Designing a minibinder for a SipL SPOCS domain-containing protein

Target, a SipL SPOCS domain-containing protein: MSNPIMLSNTIRMSDNKIKAKDLVLTGKVFFESEDFVLRGVKINFRYDGGKKTDIIDSISYSCVDPLTFNSVTFKVNTTKPVIEQDTIDKATEAIHLNIPIDEAIIKIYKLEFGMVFLSITVPFVKLSEN

Starting binder: SDAEIRRLLDEWMRLFRRYLRGQATRDSFERMTRAVGRLIELAPTDPNALAALIRVIKAQMAAGVPTN

Computed backbone of the complex, before any changes:
């Protein structure tokens, strides 16, 4: 069985200290689904000096895993969402996203307050044709 | 140190067993996560520490705690 946790490609080993945020977790460890129920979309803007810019940094997709009913957010480093929030709000049927879990990069960006905070990034998402 | 790693693994296992029995409180869950965090700081390539990390993350996700 392959190791479910890898070191980041950019980790410096000079101080010989690996921190939780230097670990890269694989999506298959945590998800059996590749089709998720879409609940929302958010455009993330770049902030410079604490001020919001017009530069789009990434798109976040708020989803529900249909096998476990857990909420999960996937981030894509693109500038254009595959669907607008208004379309989601008007939908009369569930909207599904296909998520390439095998390519998901999961990082711990904070381990505080007795909680683990994750960032889950995928290279793309697709609207499911069901 | 090796002794501290063993103590943390023992603590982690006791708290995780409470969680599996459905007896975790908010406090015991937080202590479990802190023990794993400390394990990763001390022994980030130790297979037992990494397995504990995966299990804690899965437990947190099952509790519906937002990941991001």
């Amino acid at each position: 069985m392959s190791n479910p946790i890898m070191l980041s490609n950019t980790i410096r080993m000079s101080d010989n200290k690996i921190k939780a945020k230097d670990l890269v977790l694989t999506g298959k460890v945590f998800f059996e689904s590749e089709d998720f129920v879409l609940r929302g979309v958010k455009i993330n803007f770049r902030y410079d000096g604490g001020k919001k810019t017009d530069i789009i940094d990434s798109i976040s997709y708020s989803c529900v895993d249909p096998l476990t009913f857990n909420s999960v957010t996937f981030k894509v480093n693109t500038t254009k969402p595959v669907i607008e929030q208004d379309t989601i709000d008007k939908a009369t049927e569930a909207i599904h996203l296909n998520i390439p879990i095998d390519e998901a990069i999961i990082k711990i960006y904070k381990l505080e307050f007795g909680m683990v905070f994750l960032s889950i990034t995928v290279p793309f998402v697709k609207l499911s044709e069901n | 140190s090796d002794a501290e790693i063993r103590r943390l693994l023992d603590e982690w296992m006791r708290l995780f067993r409470r969680y599996l029995r459905g007896q975790a409180t908010r406090d015991s869950f937080e202590r479990m996560t802190r023990a794993v965090g400390r394990l990763i700081e001390l022994a980030p390539t130790d297979p037992n520490a990494l397995a504990a990390l995966i299990r804690v993350i899965k437990a947190q996700m099952a509790a519906g705690v937002p990941t991001n």

Every structure and outcome here reflects a computational prediction of the interface, and none was measured in a lab.

The first mutant was T33Y, and if I had to sum up its predicted binding in a word, it would be worse. In the binder's second helix, T33 had hydrogen-bonded to the backbone of target G114 and rested against G114 and M115. Tyrosine also reached target L111 and V116 but gave up that bond, and binder I54 lost target F30. The extra bulk apparently did not repay those losses, so the starting design remained the reference.

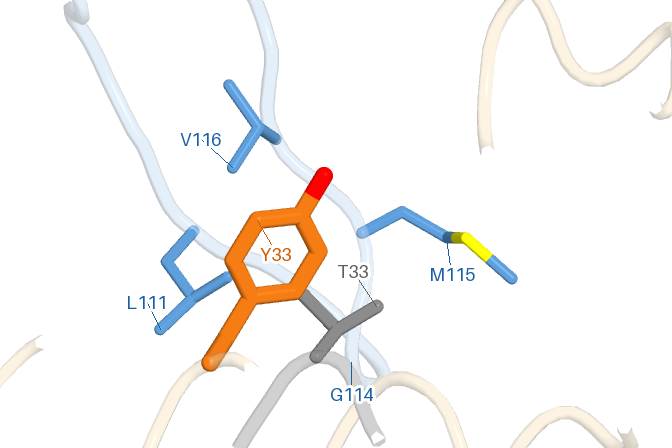
T33Y beside target L111, G114, M115 and V116, with the old side chain in gray, the new one in orange and target residues in blue. Here and below, any dashes link polar atoms that lie close in one sampled model; a bond that most other predictions lack is treated as absent in the text.

A62E, in the third helix, went up against the reference, and the predicted advantage lay with the reference. Alanine and glutamate both only grazed target N70, while neighboring binder M61 lost its contact with target F31. The new charge found no partner and may have disturbed the hydrophobic packing next door.

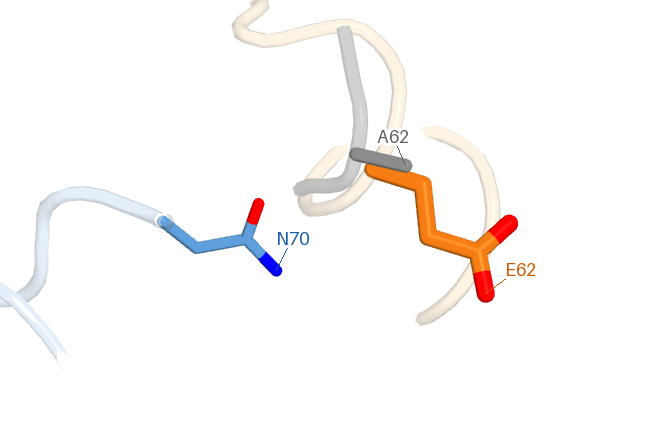
A62E with target N70.

Modelling V56I, K58R and A62L together suggested far poorer binding. The mutant could not be placed reliably on the target. Of these third-helix residues, V56 and A62 had been marginal, whereas K58 had leaned on target V29 and F30 and hydrogen-bonded to the V29 backbone. That made K58R a suspect, but the swaps could not be separated.

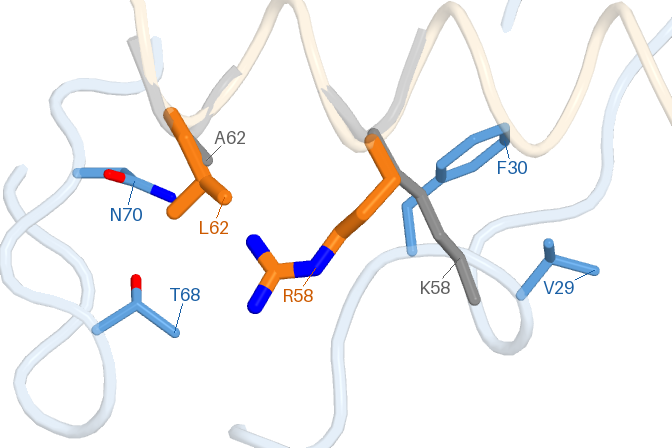
K58R and A62L laid onto the earlier design's pose, with target V29, F30, T68 and N70.

For M61R, the one-word prediction was worse. From the third helix, methionine had lain against target F30 and F31, whereas arginine left both rings and merely brushed target N70 and S71. A flexible, nonpolar side chain probably suited that aromatic patch better than one with a charged tip that needs water or a polar partner.

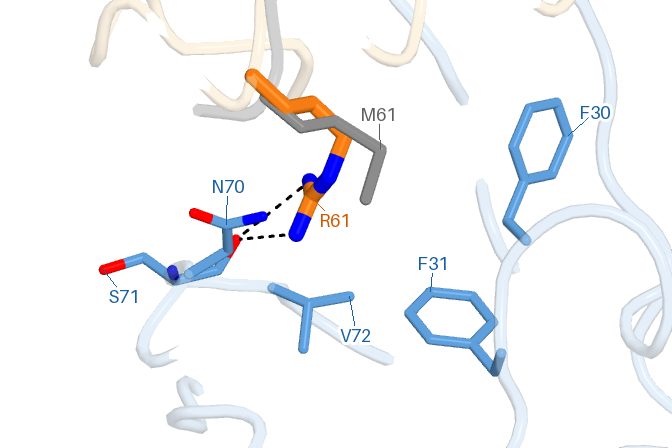
M61R among target F30, F31, N70, S71 and V72.

Between T67V and the reference, the predicted edge went to the mutant. In the binder's C-terminal tail, both residues packed against target L118 and made a backbone-to-backbone hydrogen bond with it. Valine has threonine's shape with a methyl in place of the hydroxyl, which plausibly suited the leucine better. Binder N68 also gained a bond to the L118 backbone, and binder P44 and T45 picked up target K19 and I18, respectively. This became the reference.

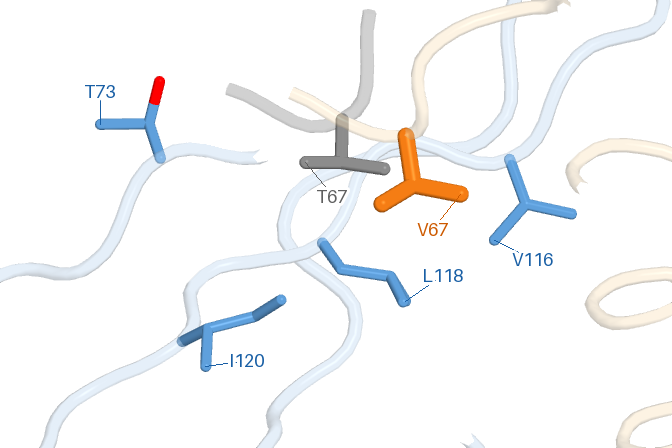
T67V near target T73, V116, L118 and I120.

The calculation for I57V pointed to much weaker binding. Valine, in the third helix, still touched the same target residues, F30, V116 and L118. However, binder K58 lost its packing on target V29, and the hydrogen bonds from binder M61 to target N70 and from binder N68 to target L118 disappeared. I suspect isoleucine's extra carbon filled this hydrophobic site just enough to seat the surrounding residues.

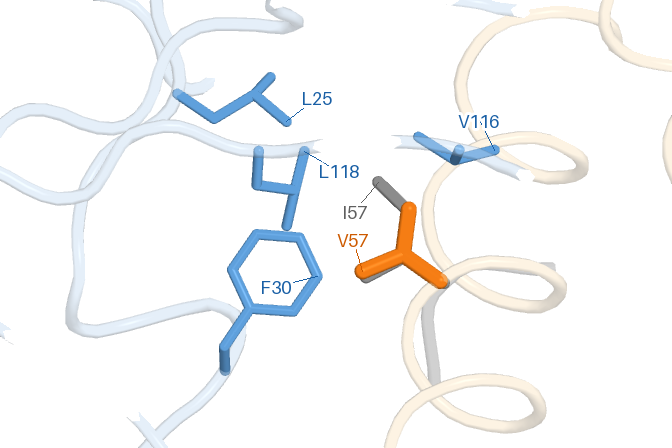
I57V with target L25, F30, V116 and L118.

Summed up briefly, Q60L was predicted to be far worse. Glutamine had reached from the third helix to lie against target M115 and V116 and hydrogen-bond to the V116 backbone. With leucine, no dependable binding pose emerged. Although the neighbors were greasy, the exposed target backbone seems to have needed a polar partner, which a leucine side chain cannot be.

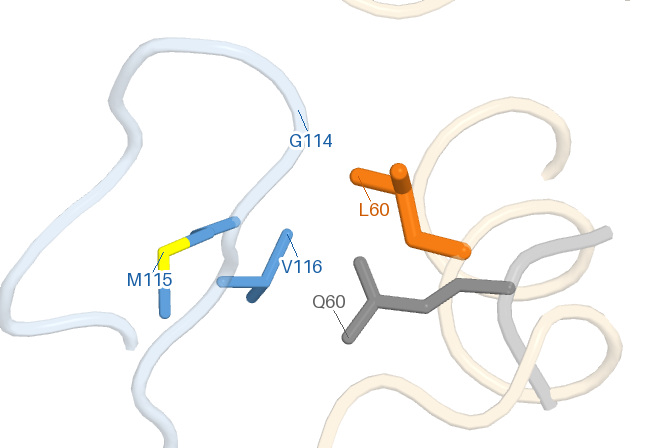
Q60L beside target G114, M115 and V116.

In R55L versus the reference, the prediction favored the reference by a wide margin. This third-helix arginine had scarcely reached target M1, and leucine made no consistent contact. Farther away, binder R34, P44 and T45 lost target G114, K19 and I18, respectively, while binder L50 gained target I11. The local contacts did not explain so large a drop.

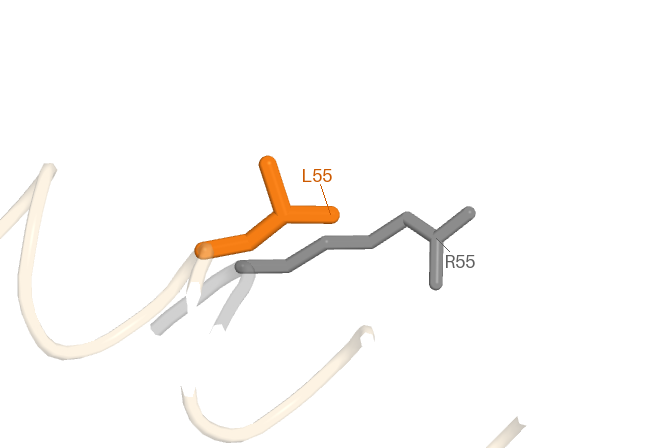
R55L, with no target residue close enough to be drawn.

Evaluating R55M, M61I and V65A together gave a prediction of far poorer binding. No trustworthy pose was found. Binder M61 had covered target F30 and F31, and V65, in the tail, had touched target M115. Branching one and shortening the other could have spoiled that packing, but R55 was replaced again too, so no single swap could be blamed.

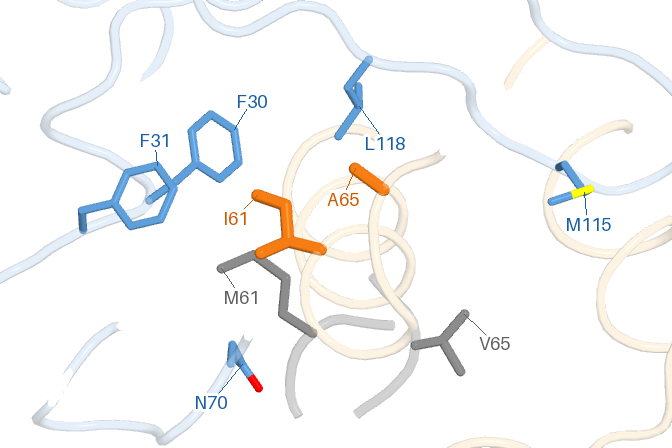
M61I and V65A with target F30, F31, N70, M115 and L118.

My word for the predicted binding of T33D would be better. Aspartate traded threonine's contacts at target G114 and M115 for a salt bridge with target K110, and the whole pose shifted. The binder's first helix now joined in, with W12 hydrogen-bonding to the target G114 backbone and F16 and Y19 settling against target M115. Binder E30 and R34 let go of G114, and P44 left target I18. The gain may have owed as much to this repositioning as to the charge pair. The mutant became the reference.

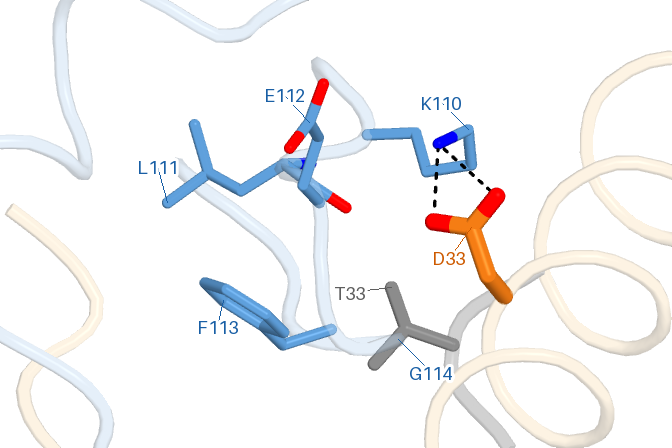
T33D, with the old binder laid onto the new pose, near target K110, L111, E112, F113 and G114.

Set against that reference, G37Q was at a large predicted disadvantage. The second-helix glycine had only just reached target K110, and the glutamine mutant had no convincing pose. A long side chain may have lacked room in the arrangement the binder then held.

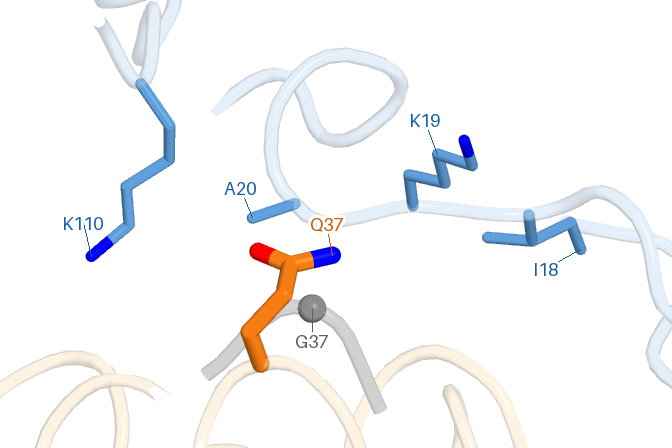
G37Q with target I18, K19, A20 and K110.

Modelling R26P, G37Q and P44Q together suggested better binding. All lay along the second helix, where the old residues had hardly met the target. P26 made no lasting contact, but Q37 lay against target I18 and L111, and Q44 against target K21. Binder V36 moved from target K110 to L111 and V116, binder M32 gained target G114, and the D33 salt bridge was lost.

Since G37Q had fared badly alone, one or both of its companions evidently changed the context, perhaps by letting the helix sit closer to the hydrophobic surface. I could not assign the credit further. All three were carried into the new reference.

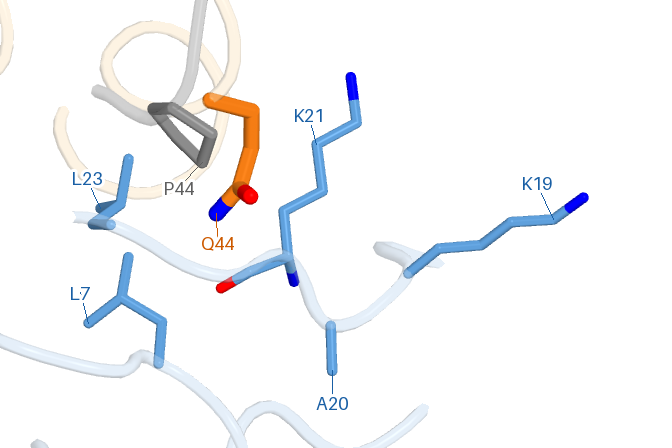
P44Q, with the old binder laid onto the new pose, beside target L7, K19, A20, K21 and L23.

The short version for V36F was far worse predicted binding. Valine had fitted against target L111 and V116, while phenylalanine kept V116 but exchanged L111 for K110 and G114. Binder I40 lost target I108 and L111, and binder M32 lost G114. The ring probably wedged the second helix away from its hydrophobic seat, and the return of the salt bridge from binder D33 to target K110 did not compensate.

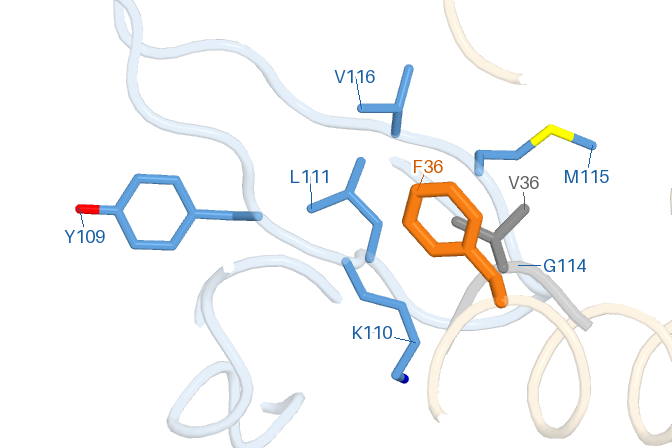
V36F among target Y109, K110, L111, G114, M115 and V116.

D33S against the reference was a predicted tie. In this pose, binder D33 hydrogen-bonded to the target G114 backbone, and serine did the same. Binder M32 gained target M115 while binder V36 lost target V116. By this stage the position seemed to need only a small polar group, with charge optional. The reference kept its aspartate.

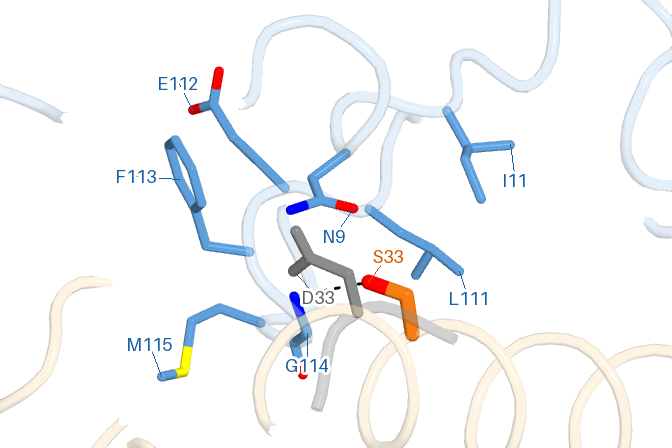
D33S with target N9, I11, L111, E112, F113, G114 and M115.

The calculation for V67T indicated poorer binding. Restoring the tail's original threonine preserved both the backbone bond and the packing with target L118, so the contacts alone did not account for the loss. It did mirror the earlier gain from valine, supporting a preference for a nonpolar side chain here in both backgrounds.

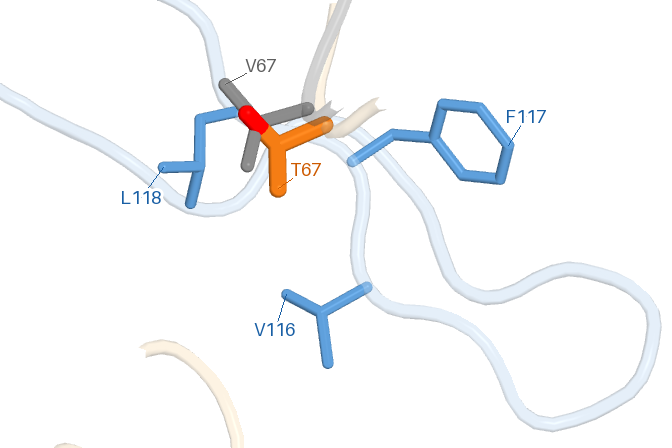
V67T beside target V116, F117 and L118.

Put briefly, the prediction for K58E was far worse. Glutamate kept target F30 but lost both the packing on V29 and the bond to its backbone. Lysine can donate a hydrogen bond to a backbone carbonyl, whereas a carboxylate would probably be repelled. The second helix also lost contacts, with binder V36 leaving target L111 and I40 leaving target I108, even as the D33 salt bridge to target K110 reappeared.

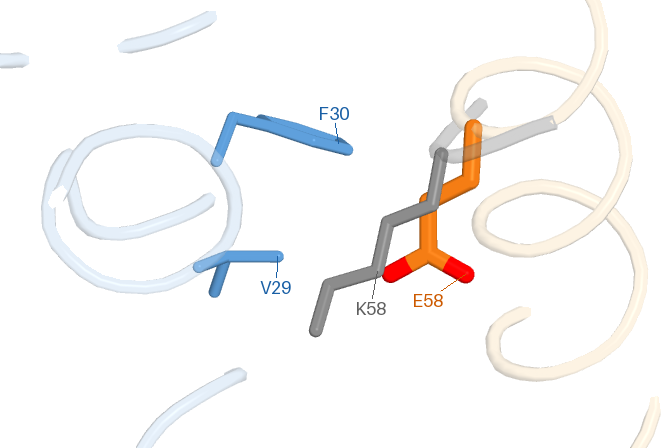
K58E with target V29 and F30.

Comparing K58F with the reference, the predicted advantage stayed with the reference. Phenylalanine still lay against target V29 and F30 but could not make the backbone hydrogen bond. The penalty was smaller than with glutamate, suggesting that lysine contributed through both its hydrocarbon stem and its amino tip, and that the ring replaced only the stem.

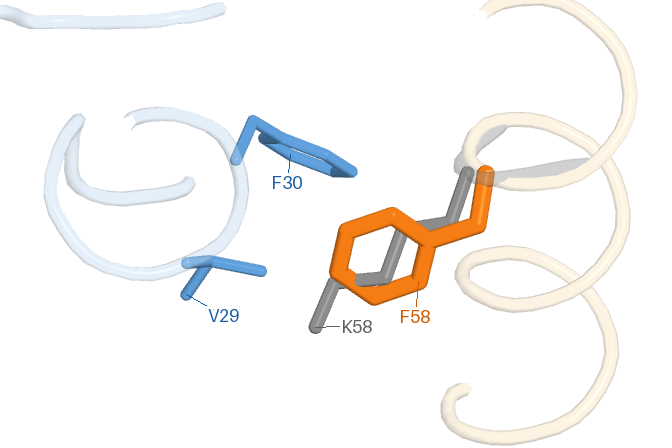
K58F with target V29 and F30.

The best design overall therefore carried R26P, T33D, G37Q, P44Q and T67V. It had a confidently modelled interface and was predicted to bind far better than the start.

Final binder: SDAEIRRLLDEWMRLFRRYLRGQATPDSFERMDRAVQRLIELAQTDPNALAALIRVIKAQMAAGVPVN

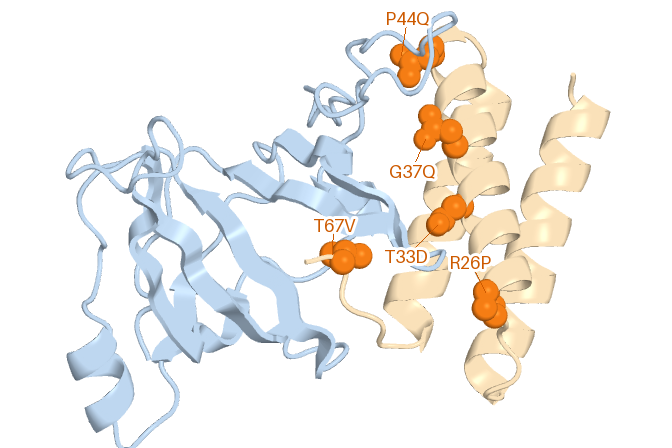
The whole final complex, with the target in pale blue, the binder in pale orange and side chains that differ from the start as orange spheres.

For this target, the predictions favored closely fitted hydrophobic side chains alongside hydrogen bonds to exposed backbone. On the binder's third helix, that meant isoleucine at 57 against target F30, V116 and L118, methionine at 61 over target F30 and F31, and donors at Q60 and K58 for the backbones of target V116 and V29. In the tail, valine was preferred at 67, pairing with target L118.

On the second helix, the predictions favored a compact valine at 36, with I40 nearby, against the target's I108, L111 and V116 surface, and a small polar residue at 33 beside target G114. Glutamine at 37 was favored only in company with the swaps at 26 and 44. The first helix added W12, F16 and Y19 around target G114 and M115, though these were never varied.

The predictions argued against aromatic bulk at binder 33 or 36, shortening 57, removing the donors at 58 or 60, and placing arginine at 61, glutamate at 62 or leucine at the seemingly peripheral 55. They also gave no reason to chase the salt bridge to target K110 at the expense of hydrophobic packing.